# Side-chain replacements in a minibinder against MsrB

The target was bacterial peptide methionine sulfoxide reductase MsrB.

Target sequence: MSEADTDSLRDRLTPEQFNVTQNAATEPAFSGEYWDEKRSGTYKCVVCGEPLFSSDTKFDSGSGWPSFTAPIQGAPVEEHRDRTFGMVRTESSCSNCGAHLGHVFDDGPRDKGGLRYCINSASLELDAEGST

Starting binder: PPAVYMYIDSIKENNFVISEKEIKRYARNLKKYLKEVEKKLDNGEYDEEYLKDKILNMRFMIIFILKRLKDNEEMKKIVKRMKKIIKRLEEKL

The predicted pose of the binder on its target:
């Protein structure tokens, strides 16, 4: 992404959205729009608009961030090893545009594959049911 | 709980510029969350894991608020409410 494209993102994204997606920041728990969101629909990357997660895989993890058991099949959701303070975590990002999304943990529902995609609301835009 | 790592990341973040609009949204979301916890405490809808999880998460949220938002009057009220809820949670352990 060019410097001009980065400046355009600053203009259309909120500072929180920019900082999360471009600087891999983590929003404060419960500060986002979607931790308690119940509407059906598609969660798109806030930067590039690609569909990433469906409300069908969203679940209440009891945390202050929206949680999903899996991305949409074929979605550009990529996983990377993240080393922070001597710990290895699994970062999740949009492979279409590089936006940071959140992290993947192995404490998800066992009957749904055991994974929890713990995603920053600031990386997502909900396209509520009836829009696609 | 694994959510602890997300809390730690958010506390360590120094680059967040938090607008007045964002503070109001945060306060609204925290009030919804605290109301839910209070309802479960009132209804007996908890176990030991729930109690320990909520105590830990609220302590981290208080740390974040005091680090970044300590001068905000609405957040001061929320911290006081969280401290009362933590006491209720601890009494059930």
């Amino acid at each position: 992404m060019s410097e001009a494209d980065t400046d355009s993102l600053r203009d259309r994204l909120t500072p929180e959205q920019f900082n999360v997606t471009q600087n891999a920041a983590t929003e404060p728990a419960f500060s986002g729009e979607y931790w308690d969101e119940k509407r059906s629909g598609t969660y798109k990357c806030v930067v590039c608009g690609e569909p990433l997660f469906s409300s069908d895989t969203k679940f209440d993890s009891g945390s202050g961030w929206p949680s999903f058991t899996a991305p949409i099949q074929g979605a550009p959701v990529e996983e990377h090893r993240d080393r922070t303070f001597g710990m290895v975590r699994t970062e999740s990002s949009c492979s279409n545009c590089g936006a940071h999304l959140g992290h993947v943990f192995d404490d998800g529902p066992r009957d749904k594959g055991g994974l929890r995609y713990c995603i920053n609301s600031a990386s997502l835009e909900l396209d509520a049911e009836g829009s696609t | 709980p694994p959510a602890v790592y997300m809390y730690i990341d958010s506390i360590k973040e120094n680059n967040f510029v938090i607008s007045e609009k964002e503070i109001k949204r945060y306060a609204r979301n925290l009030k919804k969350y605290l109301k839910e916890v209070e309802k479960k405490l009132d209804n007996g809808e908890y176990d030991e894991e729930y109690l320990k999880d909520k105590i830990l998460n609220m302590r981290f949220m208080i740390i974040f608020i005091l680090k970044r938002l300590k001068d905000n009057e609405e957040m001061k009220k929320i911290v006081k409410r969280m401290k009362k809820i933590i006491k209720r949670l601890e009494e059930k352990l």

Every structure here was a computed model, so the outcomes were predictions and not measurements.

## Helices 1 and 2 and the loop between them

The first variant, D9T/N29Q, underperformed the starting design in silico. On binder helix 1, Asp9 had touched target Thr26 and formed a salt bridge with Arg89. On helix 2, Asn29 had hydrogen-bonded to the target backbone at Phe30 and Gly32. Threonine removed the charge and glutamine lengthened the amide's reach, but the variant had no reliable placement to show which mattered.

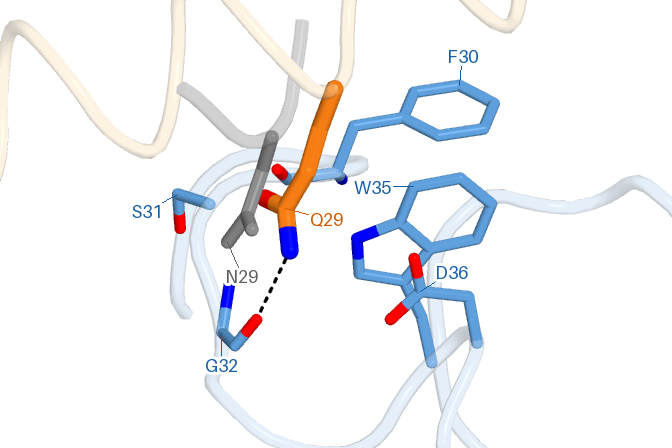
N29Q, with the old side chain in gray, the new one in orange, and target residues including Phe30, Gly32 and Trp35 in blue. Here and below, any dashes link polar atoms that lie close in one sampled model; only those that persist from model to model count as bonds in the text.

M6D/F16K was predicted to destabilize the complex. Binder Met6 had nestled among target Thr26, Trp65, His103, Phe105 and Cys118, while Phe16 in the binder's loop had covered a patch including target Ala25 and Pro28. No convincing binding mode emerged, plausibly because charged groups are costly to bury where nonpolar ones sat.

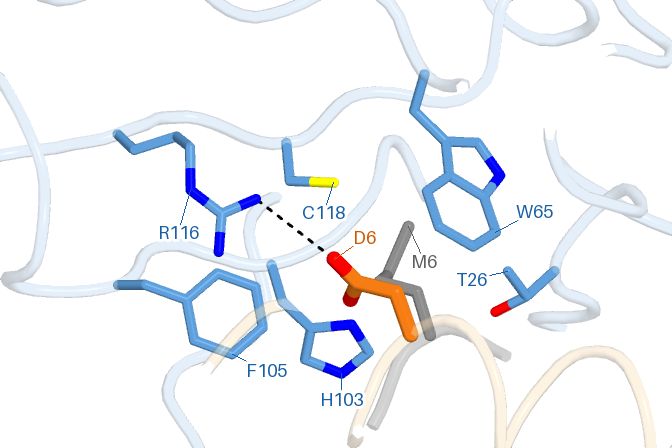
M6D among target Trp65, His103, Phe105 and Cys118.

F16P/Y33F left the prediction essentially unchanged. Binder Pro16 met only target Pro15 and Asn19, although neighbouring binder Asn15 gained a hydrogen bond to the latter. On helix 2, Phe33 leaned on target Phe30 as the tyrosine had. Ties were not carried forward.

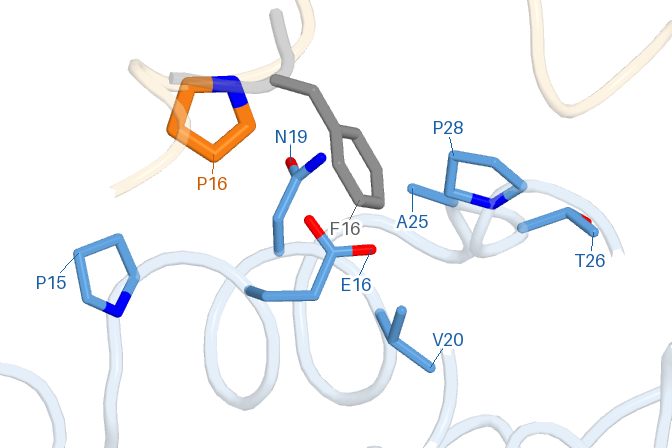
F16P near target Pro15, Asn19 and Pro28.

R25V/Y33M also came out level in silico. Valine gave up binder Arg25's salt bridge to target Glu16 and its hydrogen bond to the Ser31 backbone, while binder Met33 still reached target Phe30. The arginine's polar links therefore looked dispensable, at least in this pairing.

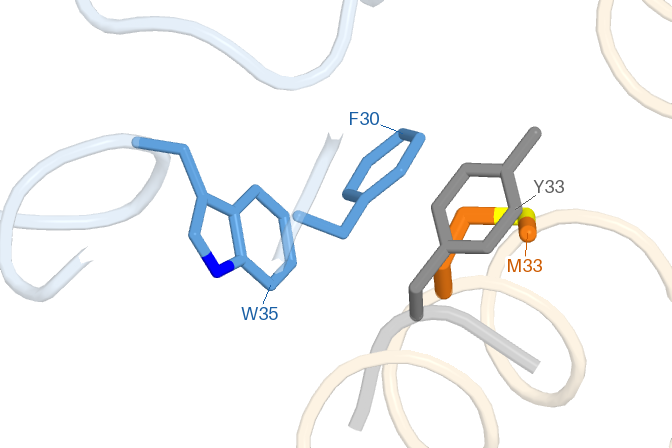
Y33M beside target Phe30 and Trp35.

S10P on its own was a predicted loss. Ser10, on binder helix 1, had rested against target Thr26, and the proline variant could not be positioned with confidence. Proline restricts the backbone and lacks an amide hydrogen, but no contacts were available to show whether either mattered.

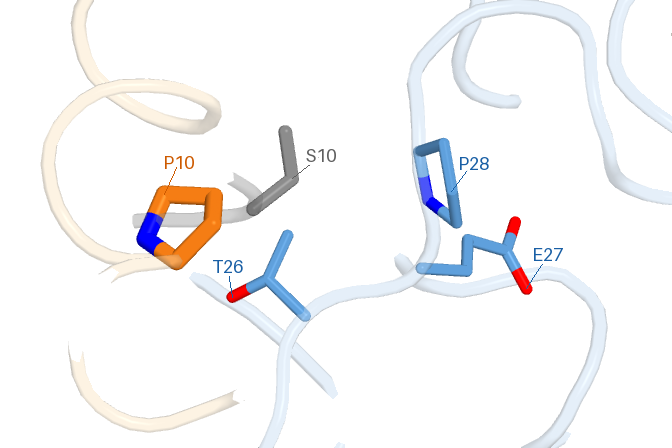
S10P next to target Thr26, Glu27 and Pro28.

With M6D/D9L, the modelled interface deteriorated. Binder Asp6 put a charge where methionine had met target Trp65 and Phe105, and binder Leu9 could not form the salt bridge to target Arg89. Either change might explain why the binder found no dependable position.

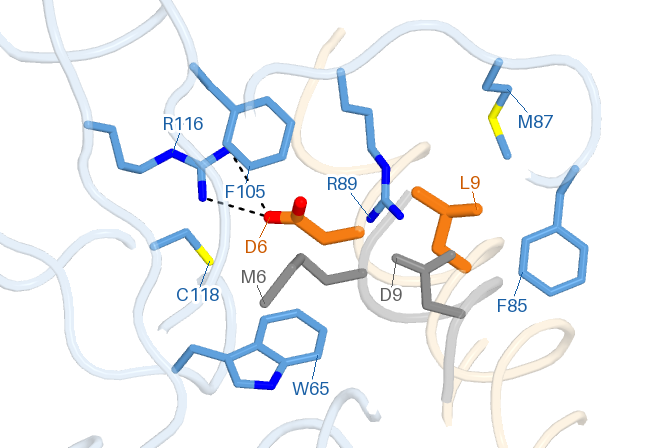
M6D/D9L with target Trp65, Phe85, Arg89 and Phe105.

P2S/S10A made no appreciable difference to the prediction. Binder Ser2 only grazed target Phe105 and Asp107, where proline had packed, and binder Ala10 only brushed target Thr26. Neither original helix 1 contact seemed to contribute much.

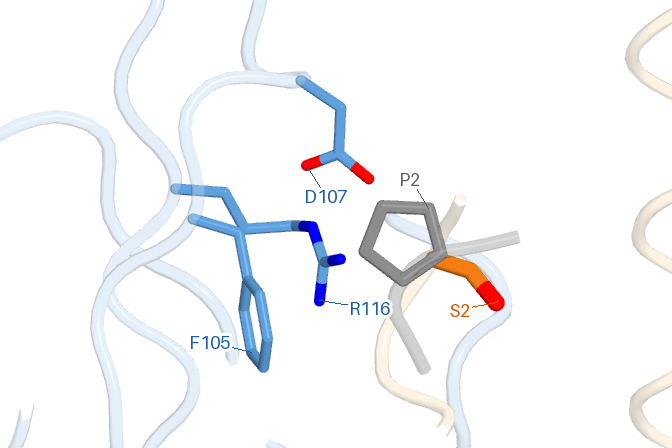
P2S near target Phe105, Asp107 and Arg116.

A3F/F16L performed on a par with the starting design in silico. Binder position 3 stayed at the fringe despite its new ring, and Leu16 kept only target Glu16 from the phenylalanine's patch. A new hydrogen bond from binder Asn57 to the target Gly62 backbone may have offset the lost packing.

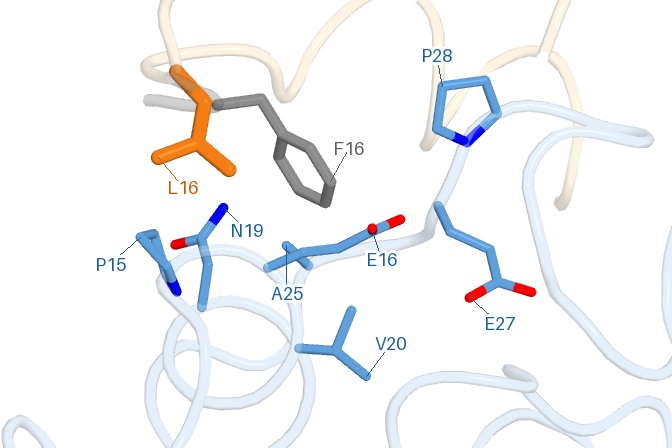
F16L beside target Glu16, Asn19 and Pro28.

## Along the target loop from Thr26 to Trp35

V17P/N57M was predicted to stabilize the complex and became the incumbent. On binder helix 3, Asn57 had hardly reached target Gly62, whereas the longer, nonpolar Met57 lay against target Phe30 and Ser63. Binder Pro17 made no lasting contact, though it may have stiffened its loop. The two contributions could not be separated.

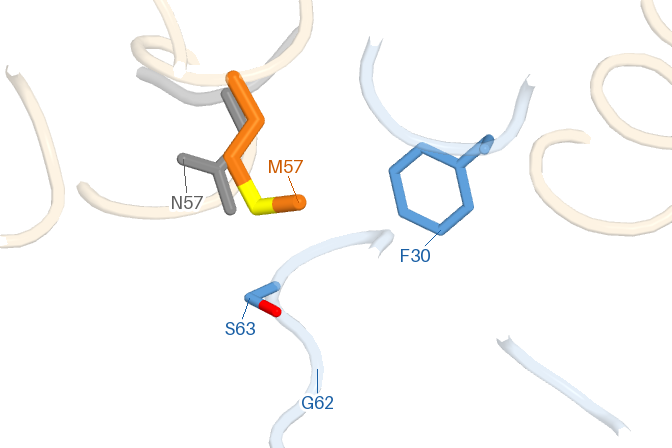
N57M with target Phe30, Gly62 and Ser63.

E13A/N29F underperformed the new incumbent by a wide margin in silico. Binder Glu13 had only skimmed target Ala25, but binder Asn29 had hydrogen-bonded to the target Phe30 backbone while touching Phe30 and Trp35. A bulky ring cannot supply that bond, which made position 29 the likelier culprit, although no trustworthy structure confirmed it.

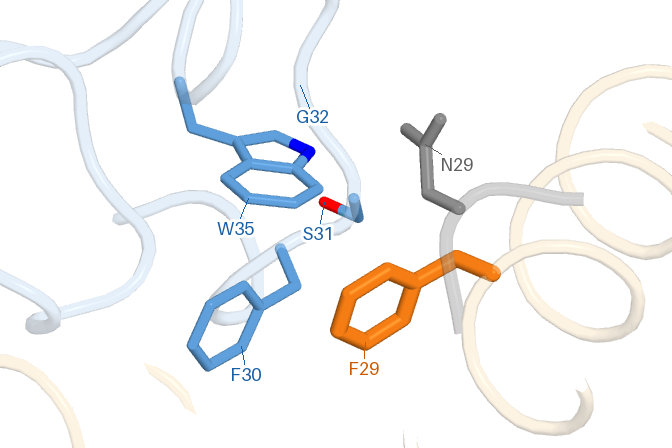
N29F beside target Phe30, Gly32 and Trp35.

Y33F alone was neutral in the prediction and was not kept. Either ring at this binder position packed against target Phe30, suggesting that the hydroxyl added little. Binder Met57 lost touch with target Ser63 at no evident cost.

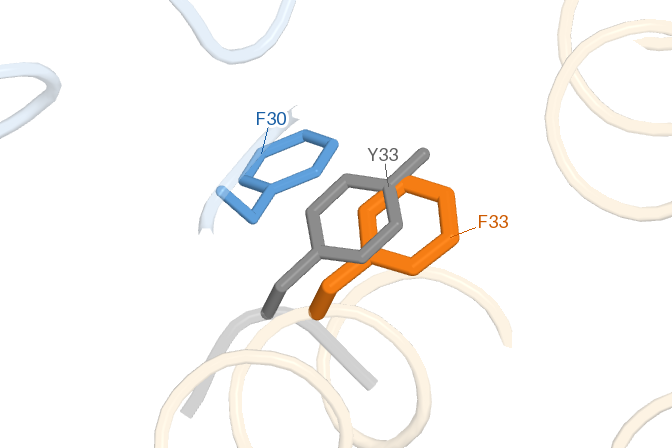
Y33F next to target Phe30.

S10P, now on the V17P/N57M background, produced a large predicted gain and was carried forward. Where serine had touched only target Thr26, the proline ring also met Pro28. Binder Asp9 gained a hydrogen bond to target Thr26, and target Ser63 exchanged its contact with binder Met57 for one with binder Tyr7. Proline may have seated helix 1 more snugly here. The same replacement had been a predicted loss in the starting design, and the contacts did not explain that dependence on background.

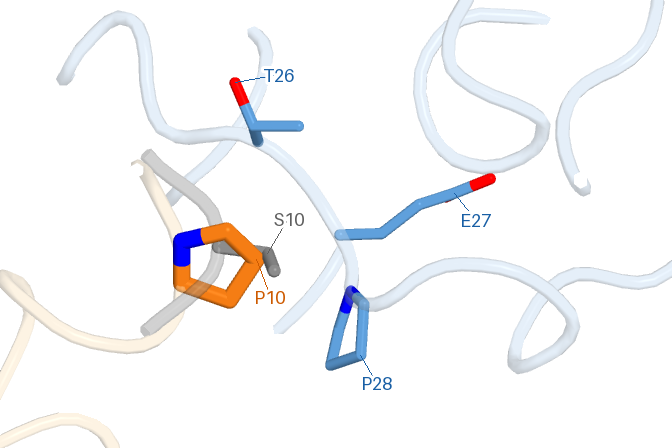
S10P with target Thr26, Glu27 and Pro28.

M6H/P10Y was predicted to destabilize the complex severely. At binder position 6, a rigid, polar ring replaced the flexible methionine beside target Trp65 and Phe105. At position 10, a much larger side chain replaced the proline against target Thr26 and Pro28. Either could have fitted badly, and no credible bound arrangement was obtained.

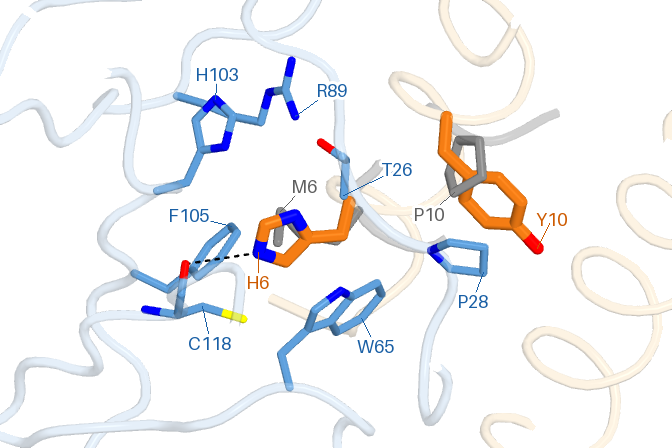
M6H/P10Y among target Thr26, Pro28, Trp65 and Phe105.

The modelled interface improved with E22F/Y33F, which became the incumbent. On binder helix 2, Glu22 had sat near the likewise negative target Glu16. Phe22 removed that likely repulsion and packed against target Pro28 and Ser31, while binder Phe33 kept target Phe30 but lost Trp35. Among other shifts, binder Tyr5 and Asn15 gained hydrogen bonds to target Arg89 and Asn19, respectively. The earlier tie for Y33F pointed to E22F as the useful replacement.

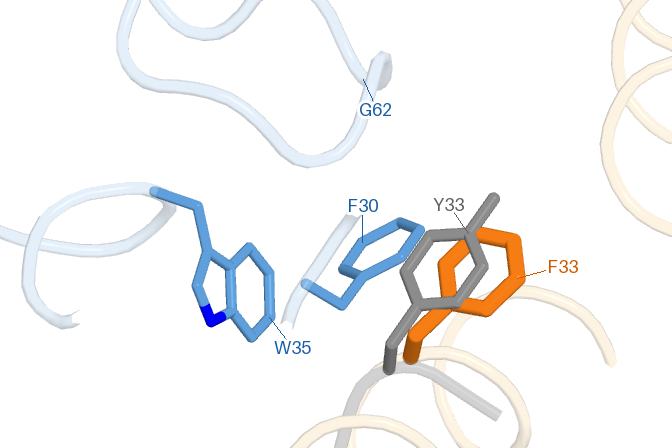
Y33F near target Phe30, Trp35 and Gly62.

## Around target Ser63, Phe30 and Trp35

Y7F/P17V brought a large predicted loss. Binder Phe7 still touched target Ala29 and Trp65, but lost the tyrosine's packing on target Ser63 and its hydrogen bond to that residue's backbone. Binder Pro17 had by now settled against target Pro15, Glu16 and Asn19, of which valine retained only Pro15. Both the hydroxyl and the loop packing may have mattered.

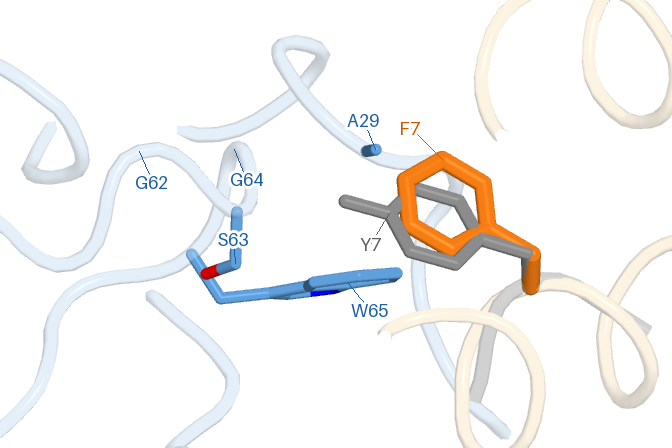
Y7F beside target Ala29, Ser63 and Trp65.

With N29L/K32M, the modelled interface deteriorated sharply. Binder Leu29 lost the asparagine's hydrogen bond to the target Phe30 backbone and touched only Ser31. Binder Met32 kept neither the lysine's packing on target Trp35 nor its salt bridge to Asp36. This stretch of the target apparently needed polar partners, which nonpolar side chains of similar size could not provide.

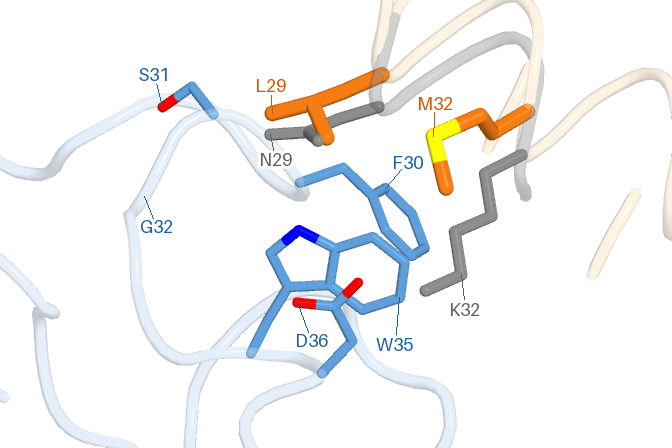
N29L/K32M with target Phe30, Ser31, Trp35 and Asp36.

The reversion F33Y matched the incumbent in silico, so Phe33 stayed. Binder Tyr33 touched target Trp35 as well as Phe30, without apparent benefit. This strengthened the inference that E22F had supplied the earlier predicted gain.

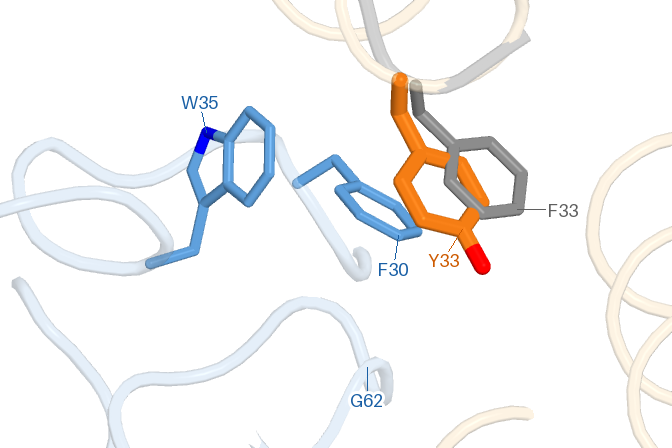
F33Y beside target Phe30 and Trp35.

## Around target Pro28 and Arg89

F64N alone underperformed heavily in silico. Phe64, on binder helix 3, had packed against target Pro28, which the smaller, polar asparagine scarcely reached. Aromatic faces pair well with proline rings, and losing that pairing was the likely cause, although binder Asn15 also lost its hydrogen bond to target Asn19.

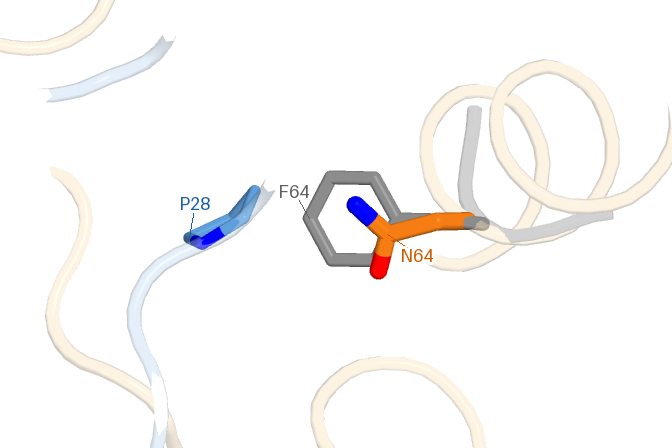
F64N next to target Pro28.

D9N/F16K was predicted to destabilize the complex greatly. Binder Asn9 retained target Phe85 but lost the salt bridge to Arg89 and the hydrogen bond to Thr26. Binder Lys16 abandoned the packing on target Glu16, Glu27 and Pro28 and brought its positive charge near target Arg10. The binder shifted, separating its Tyr7 from target Ser63 and its Pro10 from target Thr26. Neither replacement could be blamed alone.

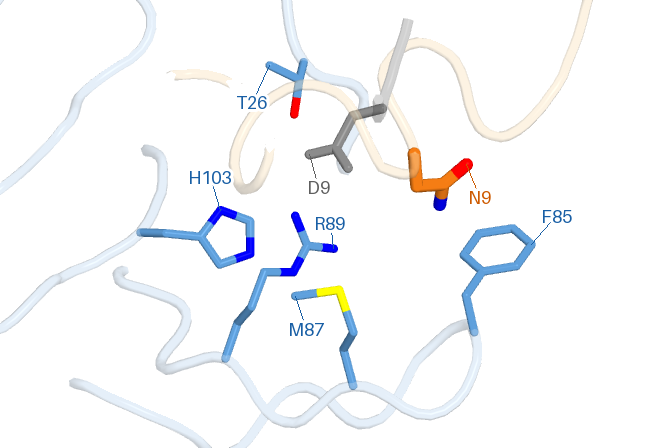
D9N among target Thr26, Phe85 and Arg89.

## The whole interface

The best design carried S10P/V17P/E22F/Y33F/N57M. It far outperformed the start in silico, and its interface was modelled with confidence.

Final binder: PPAVYMYIDPIKENNFPISEKFIKRYARNLKKFLKEVEKKLDNGEYDEEYLKDKILMMRFMIIFILKRLKDNEEMKKIVKRMKKIIKRLEEKL

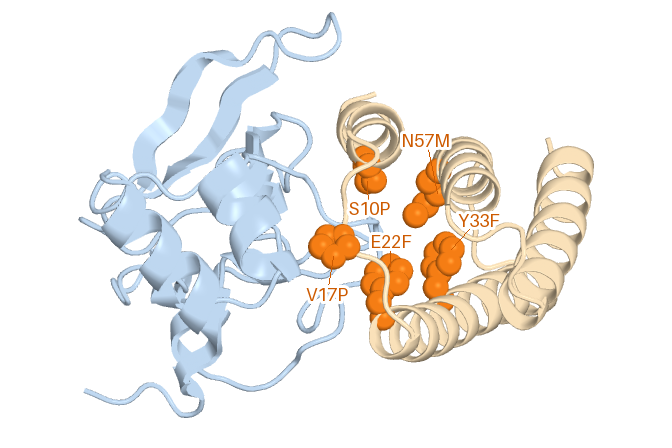
The final complex, with the target in pale blue, the binder in pale orange and side chains that differ from the start as orange spheres.

On binder helix 1, the predictions favored flexible, nonpolar Met6 against target Trp65 and Phe105, Tyr7 bonded to the target Ser63 backbone, and acidic Asp9 facing target Arg89. On helix 2, they favored Asn29's amide at the target Phe30 backbone and basic Lys32 near target Asp36. All of these preferences rested on paired replacements.

They also favored surrounding target Pro28 with rings from binder Phe64, Phe22 and Pro10. Pro10 helped only once the binder had Pro17 in its loop and nonpolar Met57 against target Phe30. Binder position 33 accepted tyrosine, phenylalanine or methionine, position 16 tolerated leucine or proline, and positions 2, 3 and 25 looked permissive.

The predictions argued against charged or polar side chains at binder positions 6 and 64, lysine at 16, tyrosine at 10, and an acid at 22 beside target Glu16. Added nonpolar packing was favored where it left the polar links from binder positions 7, 9, 29 and 32 intact.